The target is a NIPSNAP domain-containing protein from Sphingobium.

Target sequence: MSVYLQATLELDYETLPVFLNIVPDMKRIAESAGWEMIAGLVTKIGRANTVIHLWKLPDMNAFDTGIQAMAAAPEAGRIYQELCKSGAKETLIFADAAPYSPSR

Starting nanobody (the binder), numbered sequentially along the chain: QVQLQESGGGLVQSGGSLRLSCAASRNDSLIAKWGWYRQAPGNQRELVASITLGGRTNYVDSVKGRFTISRDIAENTVYLQMNSLNPEDTAVYYCKGEAYRLFLRQAYWGKGTQVTVSS

Structure prediction before any mutation:
């Protein structure tokens, strides 16, 4: 049964462009673990410099696989350093599809 | 700051059982990977067992079949069921929690609980 993952990153003016530059590579890695990006969003109005990614995962094992693959990527080292220095905040939410959701 | 609190240690006879628990102080800091480590006097701290958010487990060979790691996601708690204990299992047992993040990883350690197995 599929599970949905919402990742919210609260970044700053300096780290947002760096993160967005890396995301295509990290997305490709996550997809190799079976993750499917449903939406990738950047704030237009509201809390500035905020990224929201909604993923569909086949199961929680895919989360573990994806985390390990992303952590092993050379790109991860660069972004980890920038995020640590900036005081970025990362929030993850796991959810089931609601009965009225277009997909499950 | 997340604090980890172990419980369930003590003195037990060889062949006996103990169940260790470790709870995180904050429920809003989901731990993505839990581990139990142990350290006997004069030895390095060694991994005993680990469990991921997805439920994948890993055990050091010396405890396979005797120890079982489990967790309660809602209570942000990890357990170690230790069966068929022998004196070589005597050590201070530590829990480790790795915070739930894609890009920023953070680890927390408990203060340890003594397990003593008498012959």
């Amino acid at each position: 049964m599929s599970v949905y993952l919402q990742a919210t990153l609260e970044l700053d003016y300096e780290t947002l462009p760096v993160f967005l530059n890396i995301v295509p590579d990290m997305k490709r890695i996550a997809e190799s673990a079976g993750w499917e990006m449903i939406a990738g969003l950047v704030t237009k109005i509201g809390r500035a410099n905020t990224v929201i990614h909604l993923w569909k995962l086949p199961d929680m094992n895919a989360f573990d696989t994806g985390i390990q693959a992303m952590a092993a990527a050379p790109e991860a080292g660069r972004i980890y350093q920038e995020l640590c220095k900036s005081g970025a905040k990362e929030t993850l939410i796991f959810a089931d599809a609601a009965p009225y959701s277009p997909s499950r | 700051q997340v604090q980890l609190q172990e419980s369930g240690g003590g003195l037990v006879q060889s062949g006996g059982s103990l169940r260790l628990s470790c709870a995180a102080s904050r429920n809003d800091s989901l731990i993505a990977k839990w581990g139990w480590y142990r350290q006997a006097p004069g030895n390095q701290r060694e991994l005993v067992a680990s469990i991921t958010l997805g439920g994948r487990t890993n055990y050091v060979d010396s405890v396979k079949g005797r120890f079982t790691i489990s967790r309660d996601i809602a209570e942000n708690t990890v357990y170690l069921q230790m069966n068929s204990l022998n004196p070589e299992d005597t050590a201070v047992y530590y829990c480790k929690g790795e915070a739930y993040r894609l890009f920023l990883r953070q680890a927390y350690w408990g203060k340890g609980t003594q397990v003593t197995v008498s012959s």

All structures and binding effects described here are computed estimates that have not been tested by experiment.

## Mutant 1: Gly54

The starting nanobody, our initial working design, has no reliably modelled position on the target, so its Gly54 in CDR2 has no known partners. What does G54N do?

Result: The mutant ranks lower and is dropped. Its placement is equally uncertain, leaving no contacts to explain the difference.

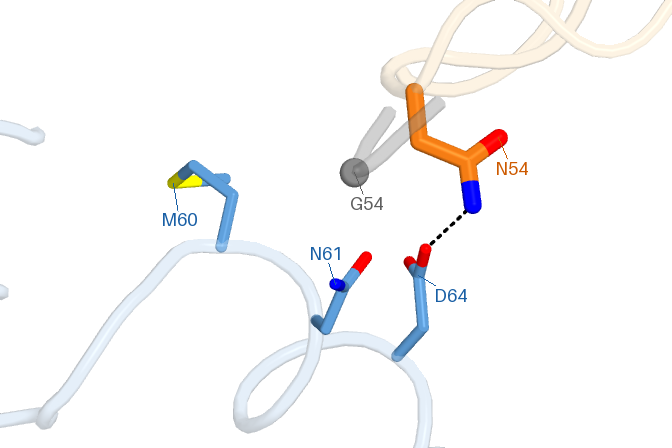
G54N near target Met60, Asn61 and Asp64, with the old side chain gray, the new one orange and target residues blue. Each close-up shows one of several predicted models, with close polar atoms joined by dashes; the text follows the consensus of the predictions, so the two can differ.

## Mutant 2: Leu53, Gly55 and Leu102

Binder Leu53 and Gly55 lie in CDR2 and Leu102 in CDR3, all without established contacts. How does L53E+G55R+L102P fare?

Result: The predicted effect is negative, and the starting sequence stays. The model still cannot place the binder. Trading leucines for a charge and a proline may remove useful hydrophobic surface, but no single mutation can be blamed.

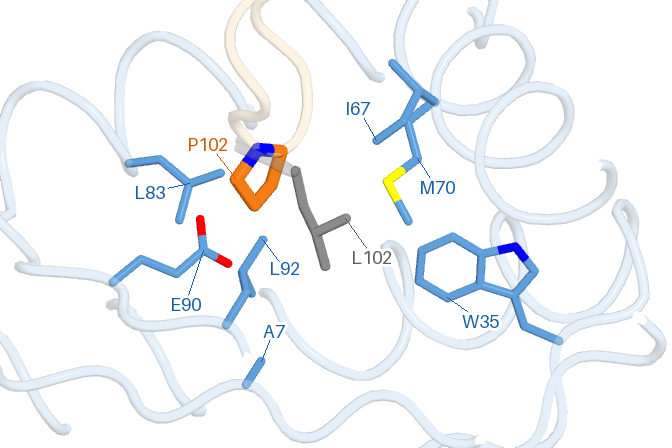
L102P among target residues including Ile67, Met70, Leu83 and Glu90.

## Mutant 3: Ser29, Leu102 and Ala107

Binder Ser29 in CDR1 and Leu102 and Ala107 in CDR3 have no defined partners. What follows from S29V+L102F+A107P?

Result: The modelled interface improves, and this becomes the working design. The binder now has a credible position, with Phe102 against target Tyr80, Leu83, Cys84, Ala88 and Glu90. An aromatic ring plausibly suits this largely nonpolar patch. Val29 and Pro107 make no consistent contact but could shape their loops, so the credit belongs to the set.

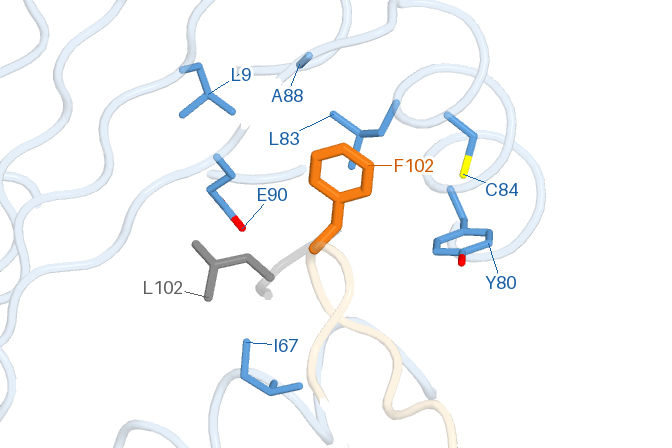
L102F with target residues including Tyr80, Leu83, Cys84, Ala88 and Glu90.

## Mutant 4: Gly54

In the new working design, binder Gly54 just grazes target Met60 and Asn61. What does G54N do in this setting?

Result: It is predicted to weaken binding greatly, and glycine stays. The binder loses its defined placement. The loop may need a backbone shape that glycine adopts easily, or there may be little room for a side chain.

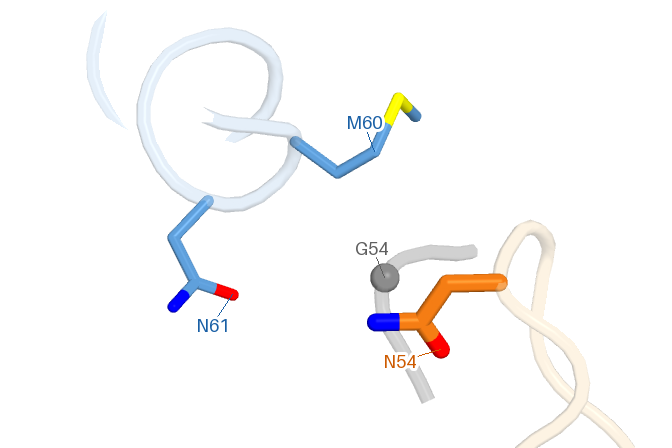
G54N beside target Met60 and Asn61.

## Mutant 5: Phe103

Binder Phe103 in CDR3 rests against target Ile67, Met70, Ala71, Ala76, Ile79 and Tyr80. How does F103I compare?

Result: The mutation is predicted to be tolerated, with no real gain, and is not adopted. Ile103 keeps these partners except Ile79. Binder Arg101 gains contact with target Cys84, Phe102 with Leu9, and Leu104 with Gln81 while losing Ala71. Nonpolar bulk seems to matter more here than aromaticity.

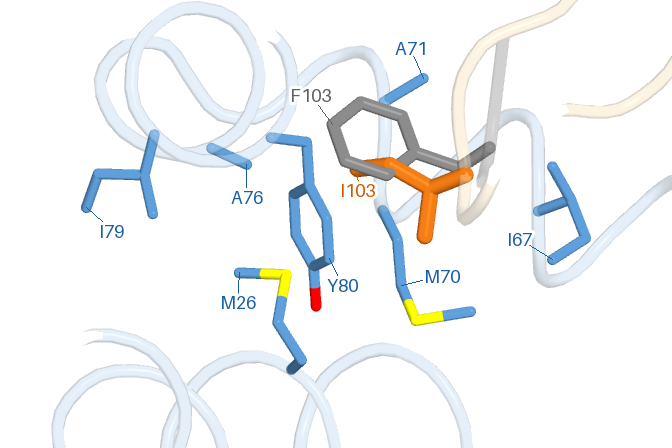
F103I with target residues including Ile67, Met70, Ala71, Ile79 and Tyr80.

## Mutant 6: Leu30

Binder Leu30 in CDR1 lies against target Phe63 and Phe94. What happens with L30D?

Result: The mutant ranks far lower and is discarded. No dependable complex emerges. Aspartate is shorter and charged, so it probably cannot replace leucine's nonpolar packing beside these rings.

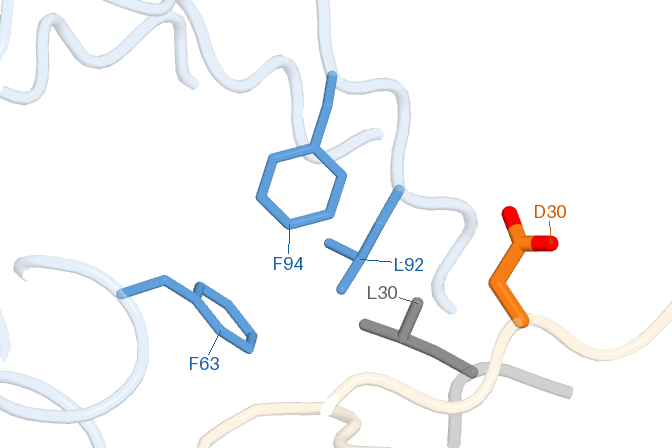
L30D near target Phe63, Leu92 and Phe94.

## Mutant 7: Arg56

Binder Arg56 in CDR2 leans on target Asn61. What is the effect of R56T?

Result: The predicted effect is neutral, and arginine is retained. Thr56 only brushes Asn61, while binder Leu53 loses target Phe94 and binder Leu104 loses target Ala71. The long, positive side chain appears to be dispensable.

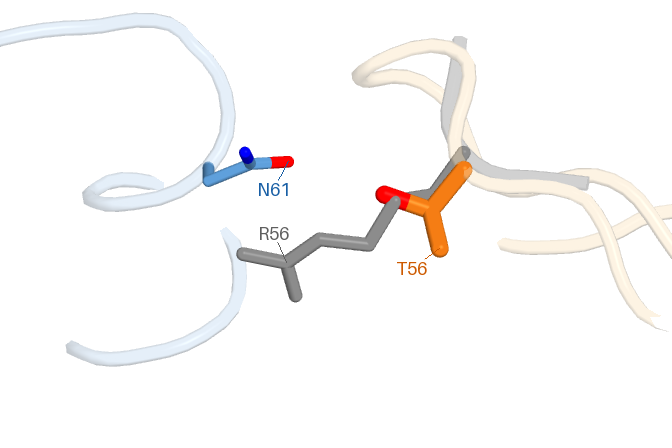
R56T next to target Asn61.

## Mutant 8: Gln106

Binder Gln106 in CDR3 makes only glancing contact with target Tyr80. How does Q106L change things?

Result: The mutation is predicted to be advantageous and joins the working design. Leu106 is just as marginal against Tyr80, and binder Phe103 loses target Ala71, so the contacts do not explain the gain. An effect on the loop's conformation is one possibility.

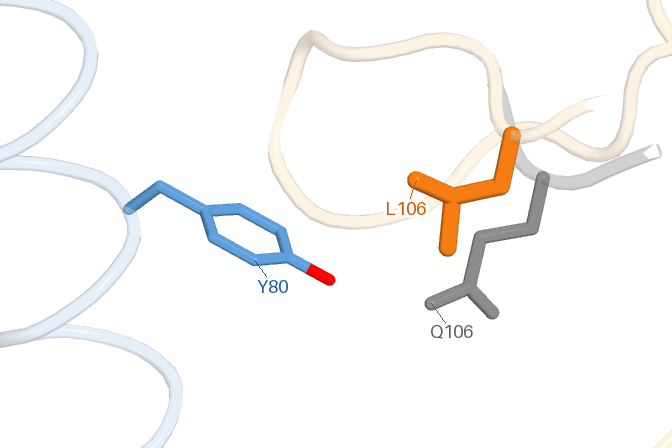
Q106L beside target Tyr80.

## Mutant 9: Leu53, Arg105 and Leu106

Binder Leu53 meets target Met60, Phe63 and Phe94. In CDR3, Arg105 forms a salt bridge with target Asp64 and lies along Ile67, while Leu106 skims Tyr80. What does L53V+R105K+L106F do?

Result: The modelled interface deteriorates sharply, and the set is rejected. The binder can no longer be placed reliably. Each swap keeps the broad chemistry but alters size or shape. Valine may fall short of leucine's partners, though the three effects cannot be separated.

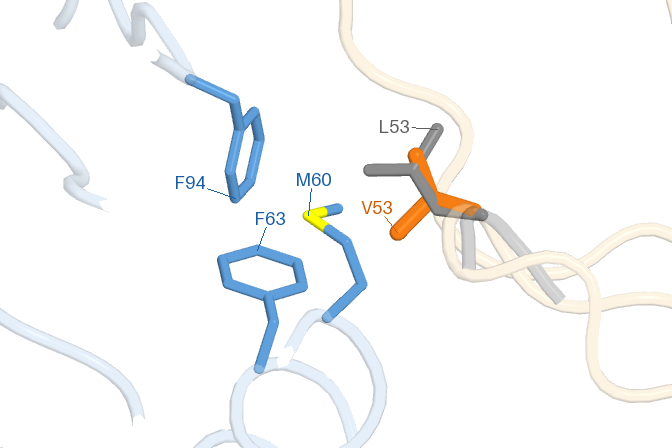
L53V with target Met60, Phe63 and Phe94.

## Mutant 10: Arg101

Binder Arg101 in CDR3 is in light contact with target Tyr80, Cys84 and Glu90. How does R101I fare?

Result: The predicted effect is strongly negative, so arginine stays. The model no longer settles on a binding position, a larger change than such faint contacts explain. Arginine may offer a favorable charge near Glu90, or a β-branched residue may distort the loop.

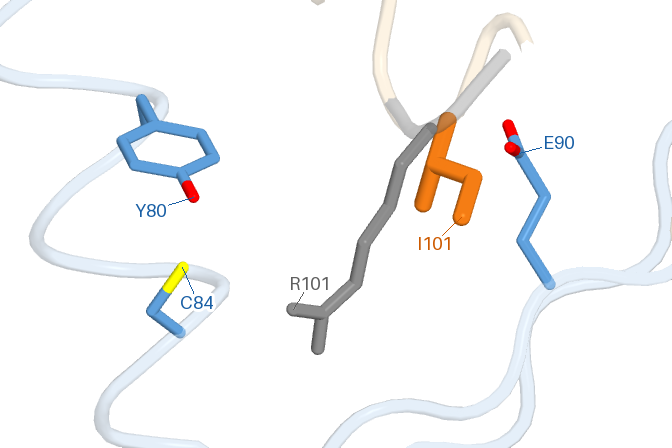
R101I near target Tyr80, Cys84 and Glu90.

## Mutant 11: Leu30

Binder Leu30 still sits against target Phe63 and Phe94. What follows from L30P?

Result: This is predicted to be highly damaging and is not kept. As with aspartate, the binder's placement becomes uncertain. Both replacements lack leucine's nonpolar reach, and both could disturb the shape of CDR1.

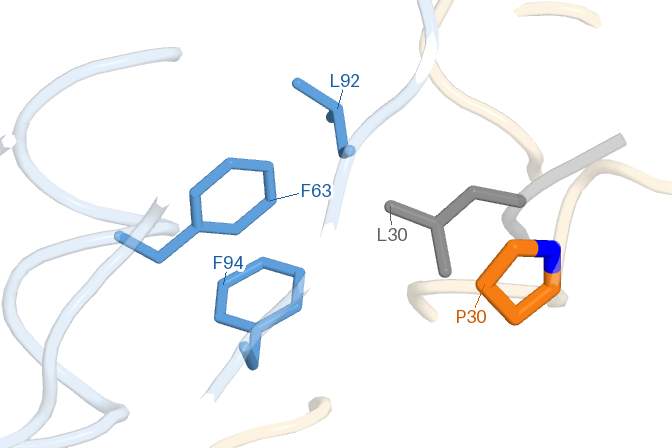
L30P near target Phe63, Leu92 and Phe94.

## Mutant 12: Phe103

In the current model, binder Phe103 nestles among target Ala30, Trp35, Gly66, Ile67 and Met70. What does F103Y do?

Result: The mutant ranks much lower, and phenylalanine remains. Tyr103 keeps Met70 but otherwise shifts to target Phe19 and Met26, while binder Phe102 picks up target Lys89. Since isoleucine was tolerated earlier, the likely problem is fitting a polar hydroxyl into a hydrophobic pocket.

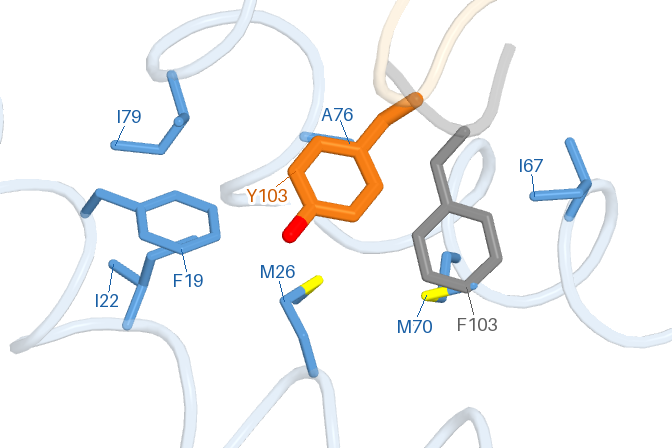
F103Y with target residues including Phe19, Met26, Ile67 and Met70.

## Mutant 13: Arg105

Binder Arg105 pairs its charge with target Asp64 and also contacts Ile67. How does R105L compare?

Result: It is predicted to strengthen binding and enters the working design. Leu105 keeps the Ile67 contact without the salt bridge, and binder Leu30 loses target Phe63. Aliphatic packing on Ile67 may be the useful part of this position, since a salt bridge often barely repays the cost of stripping water from its charges.

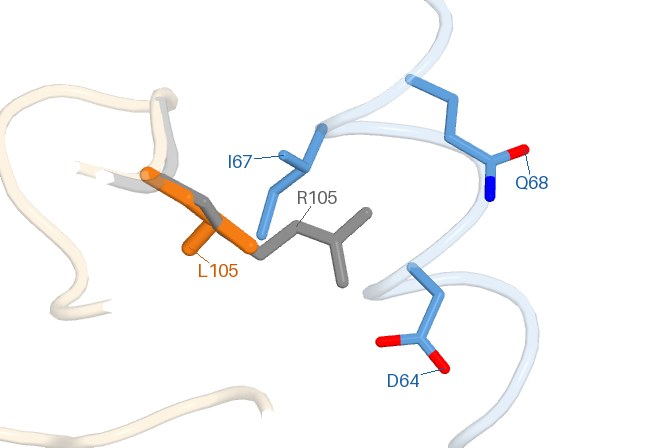
R105L with target Asp64, Ile67 and Gln68.

## Mutant 14: Leu53, Leu104 and Leu106

Binder Leu53 contacts target Met60, Phe63 and Phe94. In CDR3, Leu104 covers target Met70, Ala71 and Tyr80, and Leu106 grazes Tyr80. What is the effect of L53F+L104A+L106P?

Result: The modelled interface deteriorates, and the working design is unchanged. Phe53 keeps leucine's partners, Ala104 retains only Tyr80, and Pro106 stays marginal. The backbone at binder positions 53 and 54 gains hydrogen bonds to target Asp64, binder Leu30 regains target Phe63, and binder Phe103 exchanges target Gly66 for Met26.

However, binder Thr52 leaves Asp64, and binder Tyr100 loses its hydrogen bond to target Glu90. That loss and the reduced packing at 104 may outweigh the gains, but no mutation is tested alone.

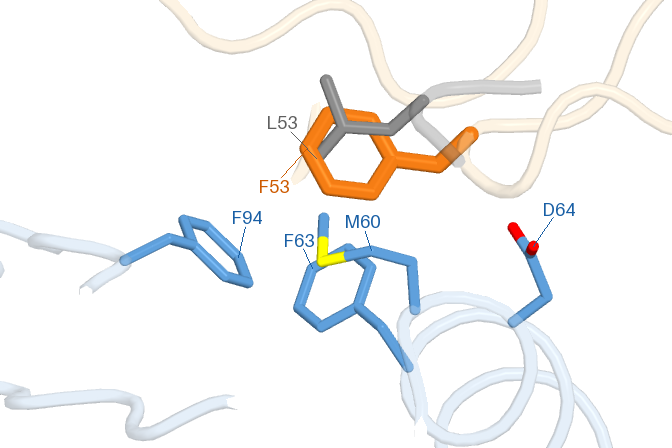
L53F with target Met60, Phe63, Asp64 and Phe94.

## Mutant 15: Leu105

Binder Leu105 rests on target Ile67. What happens with L105Y?

Result: The mutation is predicted to weaken binding substantially, and leucine stays. Tyr105 finds no lasting partner. Binder Tyr100 also loses target Phe63 and Glu90, including the hydrogen bond. A rigid ring may fit against Ile67 less well than the flexible chains of leucine or arginine, unsettling the rest of CDR3.

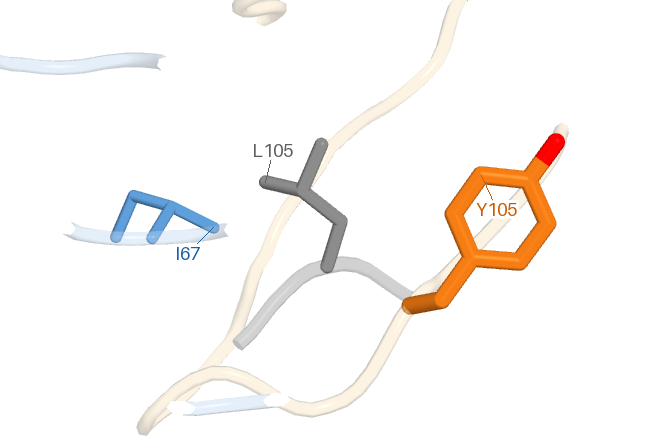
L105Y beside target Ile67.

## Mutant 16: Gly54

Binder Gly54 lies just within reach of target Met60. How does G54M fare?

Result: The predicted effect is large and negative, so glycine is kept. Met54 does make contact with Met60, but binder Thr52 loses target Asp64 and binder Leu53 loses target Met60 and Phe63. Together with the asparagine mutants, this suggests that a side chain here, polar or not, disrupts the fit of CDR2.

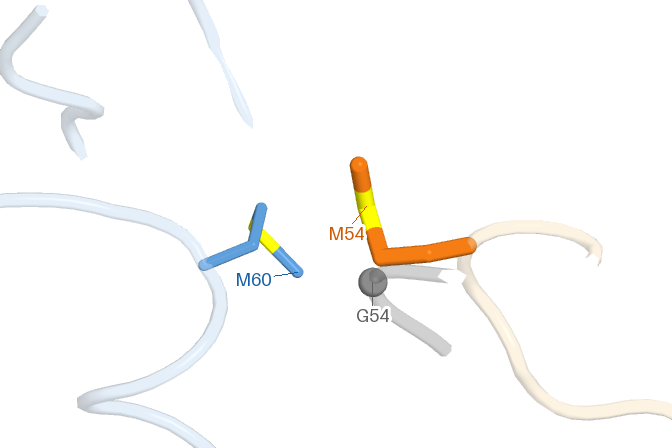
G54M next to target Met60.

## What this target wants

The best design is mutant 13, which carries S29V+L102F+Q106L+R105L+A107P. It ranks far higher than the starting nanobody, although its modelled interface is only moderately certain.

Final sequence: QVQLQESGGGLVQSGGSLRLSCAASRNDVLIAKWGWYRQAPGNQRELVASITLGGRTNYVDSVKGRFTISRDIAENTVYLQMNSLNPEDTAVYYCKGEAYRFFLLLPYWGKGTQVTVSS

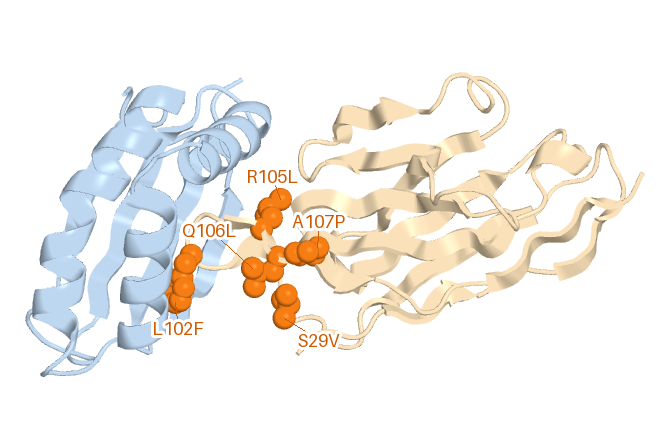
The final complex, with the target pale blue, the binder pale orange and side chains that differ from the start as orange spheres.

The predictions favor a mostly hydrophobic interface carried by CDR3. Binder Tyr100 lies against target Phe63, Ile67, Glu90 and Leu92, and hydrogen-bonds to Glu90. Phe102 sets an aromatic ring against target Tyr80, Leu83, Cys84 and Ala88, while its backbone also bonds to Glu90. Position 103 suits a bulky nonpolar residue, phenylalanine or isoleucine, by target Ile67 and Met70. Leu104 covers target Met70, Ala71 and Tyr80, and position 105 does best with leucine on Ile67.

In CDR2, the models favor keeping Thr52 against target Asp64, Leu53 against Met60, Phe63 and Phe94, and glycine at 54, while position 56 is more permissive. Binder Leu30, Arg101 and Leu106 are also preferred over the single replacements compared with them, despite little direct contact in the final model.

The predictions argue against tyrosine at binder positions 103 or 105, aspartate or proline at 30, isoleucine at 101 and added bulk at 54. They also suggest that a salt bridge to target Asp64 is unnecessary, and that a new contact is worth little if it displaces the packing of neighboring residues.